# An antibody Fv against a Priestia DUF4183 domain-containing protein

The starting design was a 222-residue antibody Fv lying across two acidic stretches of its target, a DUF4183 domain-containing protein from Priestia. All structures and binding effects described here were predicted by computation, and none was measured.

Target, possibly one domain of the protein: MATTSLLYVTSSDGEKLEYTDSDASPNSETNEILSPSEVSYINLFINGMIQPQSNYTVEKGKLVLNEPLEETTPIVLQFIIIN

Starting design: VH: QVQLQESGAELVRPGASVKLSCKASGYTFTYYLMNWVKQRPGQGLEWIGNILPYSGKTNYNQKFKDKATLTVDKSSNTAYIQLSSPTSEDSAVYYCTRLEGPDTYWGQGTTLTVSA VL: DIQLTQSPALMSASPGEKVTMTCSASSSVNNIYWYQQKPRSSPKPWIYLTSNLASGVPARFSGSGSGTSYSLTISSMEAEDAATYYCQQRSISSRTFGGGTKLELK

Predicted structure:
């Protein structure tokens, strides 16, 4: 059983809830936000802390948070694919 | 393109409540904080507060907490500022602005004149 | 609320002079944003995240600082740089502006 992990990495601007493929930092492993239907599951880390799924939504190319974060707060979206 | 279109100039008498508007286009209105800024003639910029249209949650500069009320209408992509009991001190240009990382977007400003 | 104090309130400089203006915060902030405003115009973003130039801003401008002390520097004054400059802090609950520094051409 093989497990693949892909990271989308960005940071908050202090203002917005919406993050798209164009917000990916250069140190991301993927610049595309994958749909929940394309992967086994998704984890969101804000400032290194895993988030309950009720705090955000993910769709193809888009992450939406429920509240703004302080500027420069690290955001990591992890896509897990189990083959 | 992001555009913020503010309502036209207003002339009001002291004590007559006034409501100014800012219509947004070119982005998803509900996902971005909307800020309001006051500038009196020949004076500096004062941040009044902001509102998150997604939830209606507001943050106010303490100085303006009893003066200004921020609201939104999500169906029309419009933000509002209502000023209670205006005095001559409230005569100013009022800007709506979306503050985002490297870029900001400003409305053209609405001039409010409170005649004595 | 975090208060920002800009110094000097008014200054002048001749073409070619180095210009430095400061922004002091009442408590530590993460970053300072700078705006340029000319008469009858809305403010323009000038420097973001303390040291990064906004699009179209000439390379003679720079920003620096940390904690409670920040500055904007023009390495060589040009006539078009005459304007009022505002600093701003952005915490999650507030967006305070400084009182401004008016820079005039001598």
């Amino acid at each position: 059983m093989a497990t693949t992990s892909l990271l989308y990495v960005t940071s908050s601007d202090g203002e917005k809830l919406e993050y798209t493929d164009s917000d990916a930092s250069p140190n991301s492993e993927t610049n595309e936000i994958l749909s929940p239907s394309e992967v086994s599951y998704i984890n969101l880390f804000i400032n290194g802390m895993i988030q309950p799924q009720s705090n955000y939504t993910v769709e193809k190319g888009k992450l939406v948070l429920n509240e703004p974060l302080e500027e420069t707060t690290p955001i990591v979206l992890q896509f897990i694919i189990i083959n | 393109q992001v555009q913020l279109q503010e309502s036209g100039a207003e002339l009001v008498r002291p004590g007559a409540s006034v409501k100014l508007s800012c219509k947004a286009s070119g982005y998803t209105f509900t996902y971005y904080l909307m800020n309001w800024v006051k500038q009196r003639p020949g004076q500096g910029l004062e941040w009044i507060g902001n509102i998150l249209p997604y939830s209606g949650k507001t943050n106010y500069n303490q100085k303006f907490k009893d003066k200004a009320t921020l609201t939104v209408d999500k169906s029309s992509n419009t933000a509002y500022i209502q000023l209670s009991s205006p005095t001559s001190e409230d005569s100013a240009v009022y800007y709506c602005t979306r503050l985002e990382g490297p870029d900001t977007y400003w409305g053209q400003g609405t001039t409010l004149t409170v005649s004595a | 609320d975090i208060q920002l104090t800009q110094s000097p309130a008014l200054m002048s400089a001749s073409p070619g002079e180095k210009v430095t203006m400061t922004c002091s915060a009442s408590s530590s902030v993460n970053n300072i944003y700078w705006y340029q405003q000319k008469p009858r115009s809305s403010p323009k973003p000038w420097i973001y995240l303390t040291s990064n130039l906004a699009s179209g801003v000439p390379a003679r401008f720079s920003g620096s600082g940390s904690g409670t002390s920040y500055s904007l520097t023009i390495s060589s004054m040009e006539a078009e740089d005459a304007a009022t400059y505002y600093c701003q802090q952005r915490s999650i609950s507030s967006r305070t502006f400084g009182g401004g520094t008016k820079l005039e051409l001598k």

Numbering is sequential along each chain rather than by an antibody scheme. Binder residues are marked VH or VL, and unmarked residues belong to the target.

VH Tyr31 made a backbone-to-backbone hydrogen bond with Leu17, while VH Tyr32 reached Lys16 and Glu18. VH Leu33, VH Asn35, VH Leu99 and VL Arg95 surrounded Glu15, and CDR-L1 hydrogen-bonded to Glu70 and Glu71. Each trial was built on and compared with the best design so far, called the reference.

## Around Glu15 and the neighbouring loops

Trial 1 combined VH Leu33Tyr and VH Glu100Leu. The leucine had rested against Glu15 and Pro68, and the glutamate had sat near the like-charged Asp13. The variant was predicted to bind better and became the reference. VH Tyr33 kept both contacts and added a backbone hydrogen bond with Glu15, while VH Leu100 lay against Glu15 and Lys16. Relief of charge repulsion plausibly helped, although neither mutation was tested alone.

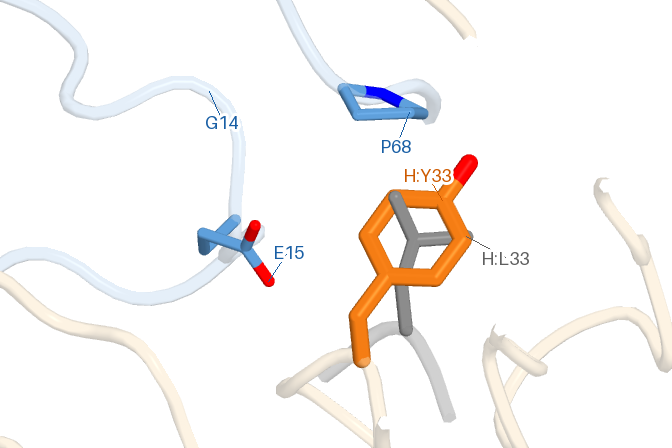
VH Leu33Tyr beside Glu15 and Pro68, with the old side chain gray, the new one orange and target residues blue. Only one of the repeated predictions is pictured each time, with dashes for its possible hydrogen bonds; the discussion ignores those that don't recur across predictions.

Trial 2 made VL Arg90Gly, removing a side chain that formed a salt bridge with Glu15 and a hydrogen bond to the Asp13 backbone. Predicted binding was far weaker, and the Fv could not be placed reliably. Glycine supplies neither charge nor bulk, and it may also have loosened CDR-L3.

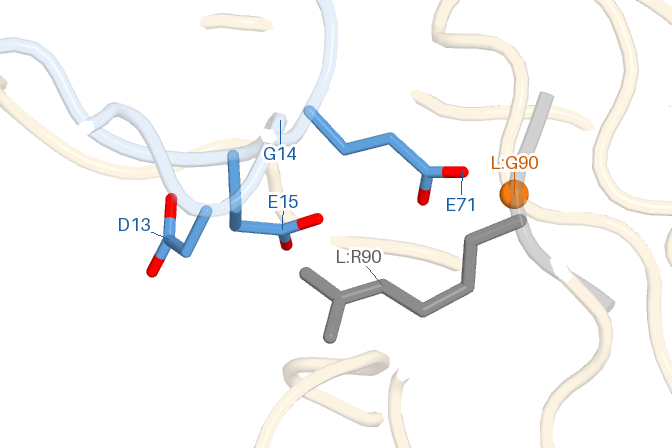
VL Arg90Gly with Asp13, Gly14, Glu15 and Glu71.

Trial 3 introduced VH Tyr32Asn, VH Tyr54Ser, VH Leu100Ala and VL Tyr33Lys. In order, the old residues had touched Lys16 and Glu18, Leu17, Glu15 and Lys16, and Glu71. The set was predicted to impair binding greatly. VL Lys33 formed a salt bridge with Glu71, but VH Asn32 lost Glu18, and the serine and alanine only grazed the target. The lost packing probably outweighed the new charge pair.

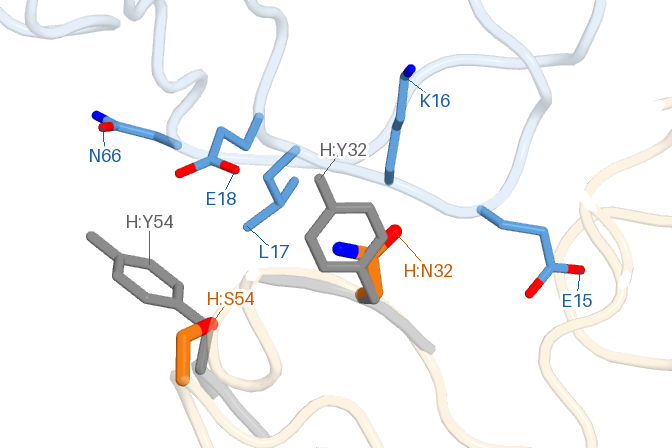
VH Tyr32Asn and VH Tyr54Ser near Lys16, Leu17, Glu18 and Asn66.

## CDR-H1 and its partners along Glu15 to Glu18

In trial 4, VH Tyr33Trp enlarged the ring lying against Glu15 and Pro68. This variant was predicted to bind far worse. No dependable binding arrangement emerged, so contacts could not explain the result, though the indole may have been too large for the space.

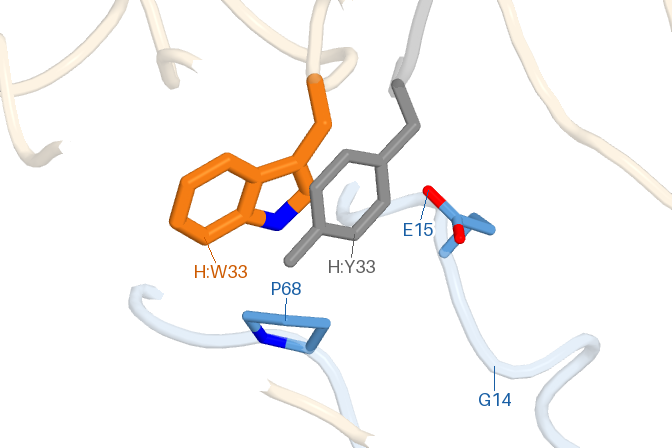
VH Tyr33Trp with Gly14, Glu15 and Pro68.

Trial 5 brought together VH Tyr32Trp, VL Asn30Gln, VL Tyr33Phe and VL Arg90Gly. The tyrosines had hydrogen-bonded to Glu18 and Glu71 respectively, the asparagine had brushed Glu70, and the arginine had held Asp13 and Glu15. Predicted binding was much weaker, with no trustworthy model of the complex. VL Arg90Gly had been damaging alone, so little could be inferred about its companions.

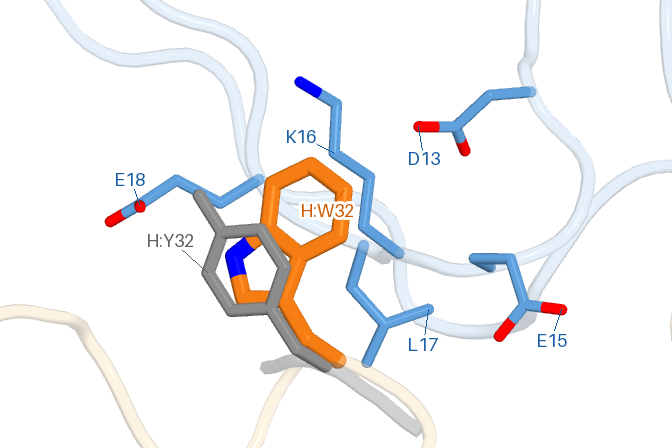
VH Tyr32Trp laid onto the earlier design's pose, near Lys16 and Glu18.

Trial 6 tested VH Tyr32Phe, VH Asn35Asp, VL Tyr33Phe and VL Leu49Glu. The first three positions had hydrogen-bonded to Glu18, Glu15 and Glu71 respectively, and the leucine had skimmed Glu71 and Thr72. The mutations were predicted to impair binding severely and left the Fv's position uncertain. Removing hydroxyls while placing acids near target glutamates likely exchanged hydrogen bonds for repulsion.

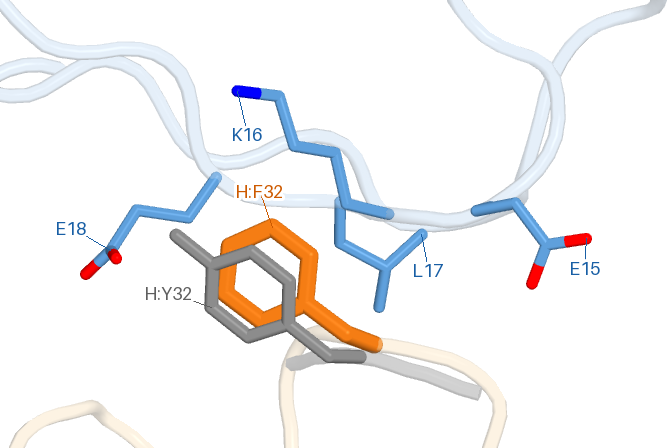
VH Tyr32Phe overlaid on the earlier design's pose, with Glu15 through Glu18.

Trial 7 changed only the leucine lying against Glu15 and Lys16, through VH Leu100Phe. The design was predicted to bind worse. The ring touched Glu15 but not Lys16, and VL Arg90 lost its packing and salt bridge with Glu15. A rigid aromatic group apparently fitted here less well than leucine.

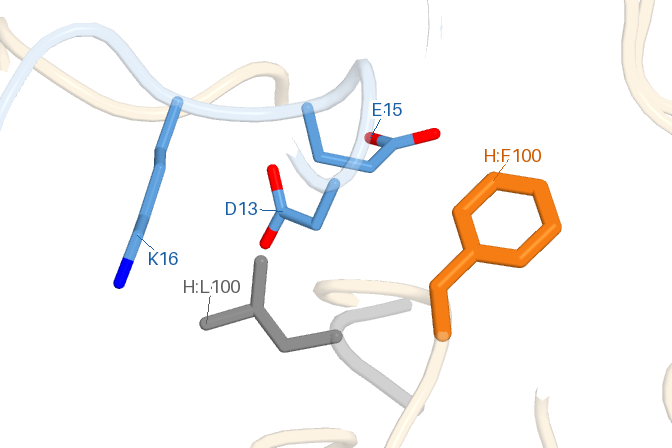
VH Leu100Phe with Asp13, Glu15 and Lys16.

Trial 8 combined VH Tyr31Trp, VH Tyr32Pro, VH Tyr33Gly and VH Leu100Ile. Together the old residues had covered Glu15 through Glu18, Val64 and Pro68. Predicted binding was far weaker, and no reliable complex was obtained. Adjacent proline and glycine may have distorted the CDR-H1 backbone that paired with the target, besides removing aromatic surface.

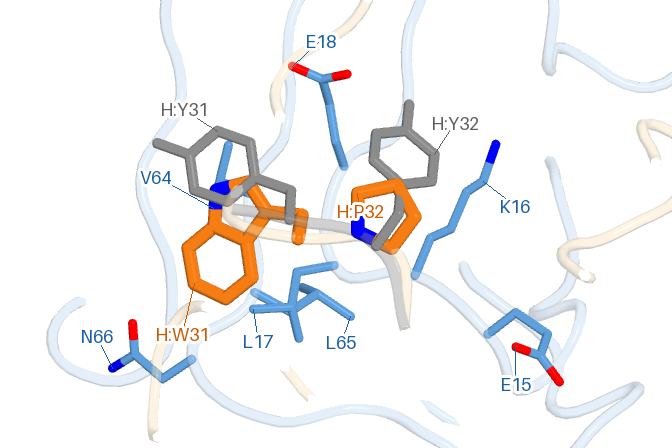
VH Tyr31Trp and VH Tyr32Pro laid onto the earlier design's pose, near Lys16, Leu17, Glu18 and Val64.

Trial 9 made VH Tyr33Val, VH Tyr54Lys, VH Ser55Asn and VL Asn30Lys. The first tyrosine had touched Glu15 and Pro68, and the second Leu17. The serine had no lasting contact, and the asparagine had grazed Glu70. Predicted binding was about the same, and the reference was kept. VH Val33 retained the Glu15 backbone bond but lost Pro68, VH Lys54 still met Leu17, and VL Lys30 formed a salt bridge with Glu70. Gains and losses may have cancelled.

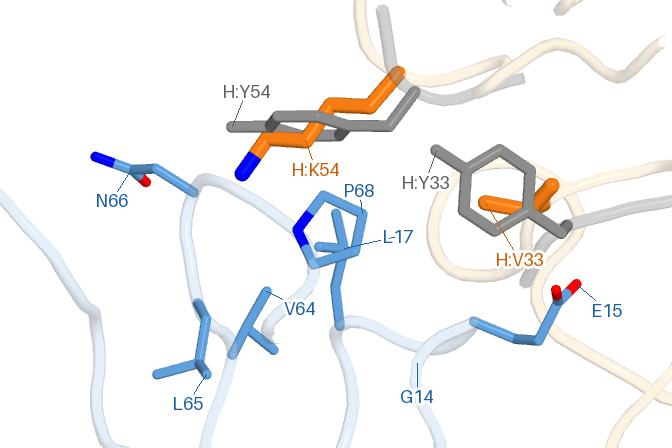
VH Tyr33Val and VH Tyr54Lys with Glu15, Leu17 and Pro68.

Trial 10 isolated VH Tyr32Ile, replacing a residue that lay against Lys16 and Glu18 and hydrogen-bonded to the latter. The mutation was predicted to impair binding sharply. Isoleucine only brushed Glu15 and Lys16, and VL Arg90 lost its hold on Asp13 and Glu15. The position seemed to need tyrosine's reach, and perhaps its hydroxyl.

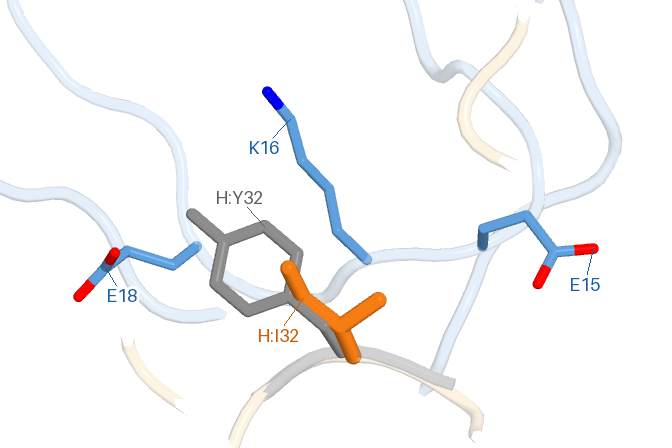
VH Tyr32Ile with Glu15, Lys16 and Glu18.

## CDR-H3 and CDR-H2

Trial 11 tried VH Leu99Phe, where the leucine made only glancing contact with Glu15. Predicted binding was stronger, and this variant became the reference. The ring settled against Glu15, although VH Asn35 lost its hydrogen bond there and VL Arg90 lost its Asp13 bond and Glu15 packing. Filling the space beside Glu15 probably more than compensated.

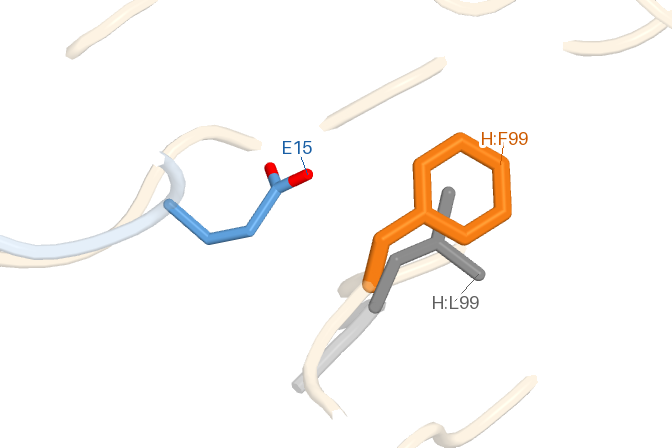
VH Leu99Phe beside Glu15.

Trial 12 paired VH Leu52Met with VL Tyr33Pro. The leucine had contacted Leu17 and Pro68, and the tyrosine had hydrogen-bonded to Glu71. Predicted binding was essentially unchanged, so neither was carried forward. Methionine kept only Leu17, and proline made no lasting contact. VL Arg90 gained a salt bridge with Glu71 and regained its Asp13 bond, possibly offsetting those losses.

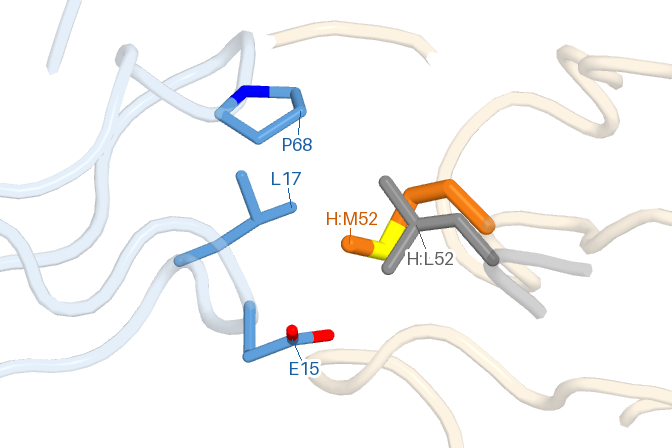
VH Leu52Met with Glu15, Leu17 and Pro68.

## The Pro68 to Thr72 stretch and CDR-H3

Trial 13 combined VH Thr104Ser, at a position without steady target contact, and VL Asn30Lys, where asparagine had skimmed Glu70, Glu71 and Thr72. The pair was predicted to bind worse. The lysine formed a salt bridge with Glu70, and the VH Gly101 backbone bonded to Asp13, but Glu15 lost its VH Leu100 contact and VL Arg90 salt bridge. These mixed changes did not clearly explain the outcome.

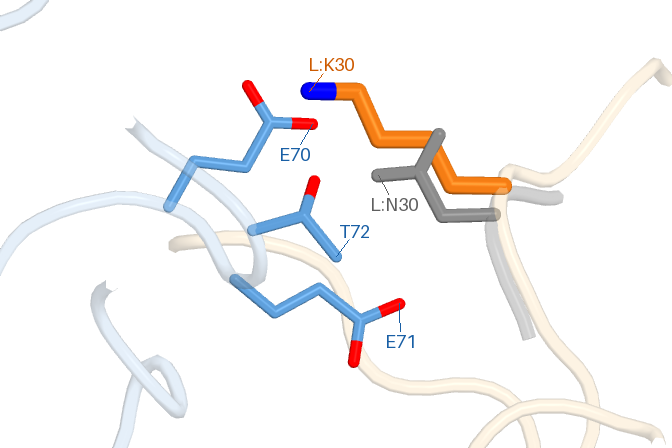
VL Asn30Lys with Glu70, Glu71 and Thr72.

Trial 14 introduced VH Tyr33Phe, VH Leu52Val, VH Leu100Tyr and VL Ile92Asn. The VH residues had collectively touched Glu15, Lys16, Leu17 and Pro68, and the isoleucine Leu69 and Glu70. Predicted binding was much weaker. VH Phe33 preserved its predecessor's contacts, but VH Val52 lost Pro68 and VL Asn92 made no steady contact. VH Tyr100 kept Lys16 while leaving Glu15 for Asp13 and Asp23. Reduced nonpolar packing and another aromatic residue at VH position 100 were both plausible causes.

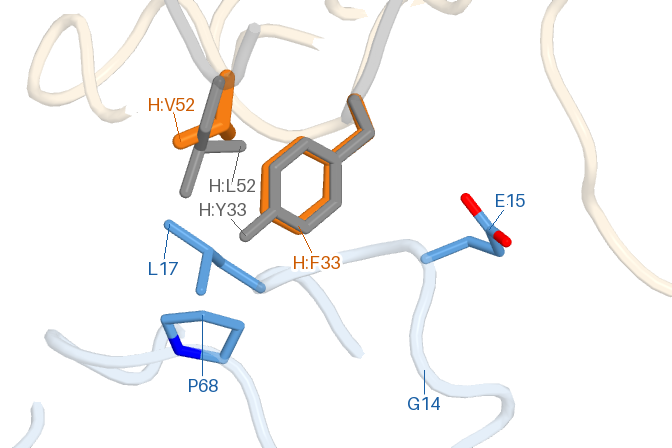
VH Tyr33Phe and VH Leu52Val with Glu15, Leu17 and Pro68.

Trial 15 made VH Thr30Ile, VH Gly101Ser, VL Asn30Lys and VL Ser94Thr. The asparagine had lightly touched Glu70 through Thr72, and the others had no lasting contacts. The variant was predicted to bind better and became the reference. VL Lys30 formed a salt bridge with Glu70, bonded to the Glu71 backbone and lay against Glu71 and Thr72. The VH Ser101 backbone bonded to Asp13, and VH Asn35 regained Glu15, while VH Ile30 and VL Thr94 remained unengaged. The added hydrogen bonds may have helped, but no single mutation could be credited. The Glu15 losses of trial 13 recurred, so they alone were unlikely to explain that earlier result.

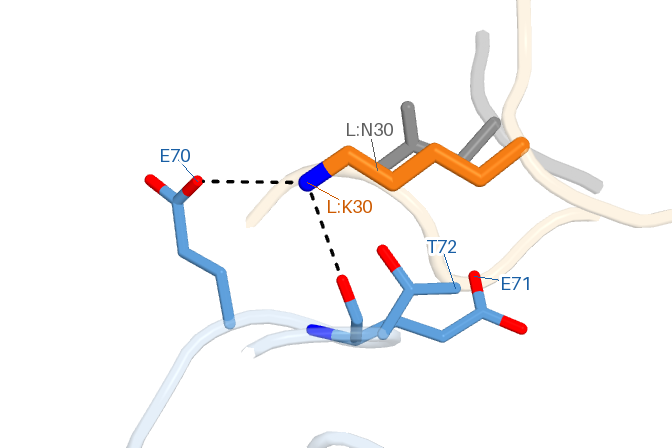
VL Asn30Lys beside Glu70, Glu71 and Thr72.

## The whole interface

The trial 15 design was the best overall and was predicted to bind far better than the start. It carried VH Thr30Ile, VH Leu33Tyr, VH Leu99Phe, VH Glu100Leu, VH Gly101Ser, VL Asn30Lys and VL Ser94Thr.

Final design: VH: QVQLQESGAELVRPGASVKLSCKASGYTFIYYYMNWVKQRPGQGLEWIGNILPYSGKTNYNQKFKDKATLTVDKSSNTAYIQLSSPTSEDSAVYYCTRFLSPDTYWGQGTTLTVSA VL: DIQLTQSPALMSASPGEKVTMTCSASSSVKNIYWYQQKPRSSPKPWIYLTSNLASGVPARFSGSGSGTSYSLTISSMEAEDAATYYCQQRSISTRTFGGGTKLELK

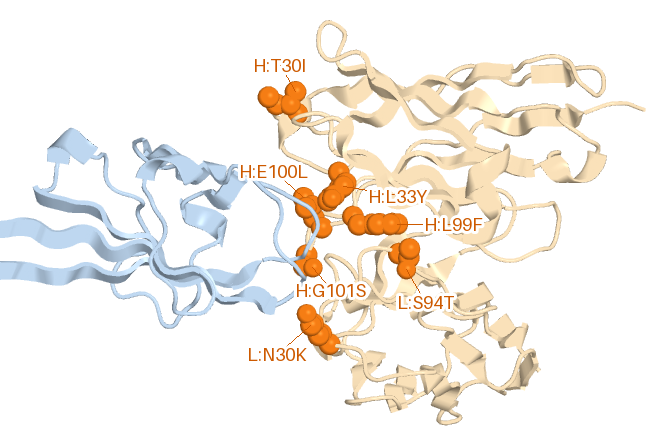
The final complex, with the target pale blue, the binder pale orange and side chains that differ from the start as orange spheres.

The predictions favored a tyrosine-rich CDR-H1, with VH Tyr31 and VH Tyr33 pairing with the target backbone and VH Tyr32 reaching Lys16 and Glu18. Around Glu15 they favored phenylalanine at VH position 99 and leucine at VH position 100, alongside neutral VH Asn35 and positive VL Arg95. VL Arg90 was strongly preferred to glycine, even though its contacts varied.

Toward Glu70 and Glu71, the favored design offered hydrogen-bond donors and positive charge through VL Lys30, VL Asn31, VL Tyr33 and VL Ser91. This side depended on context: the lysine appeared in variants with stronger, unchanged and weaker predicted binding, and the tyrosine was replaceable in one combination.

The predictions argued against tryptophan at VH position 33, isoleucine at VH position 32 and aromatic residues at VH position 100. Less directly, the combined mutations argued against placing acids near this acidic surface or shrinking several packing side chains at once.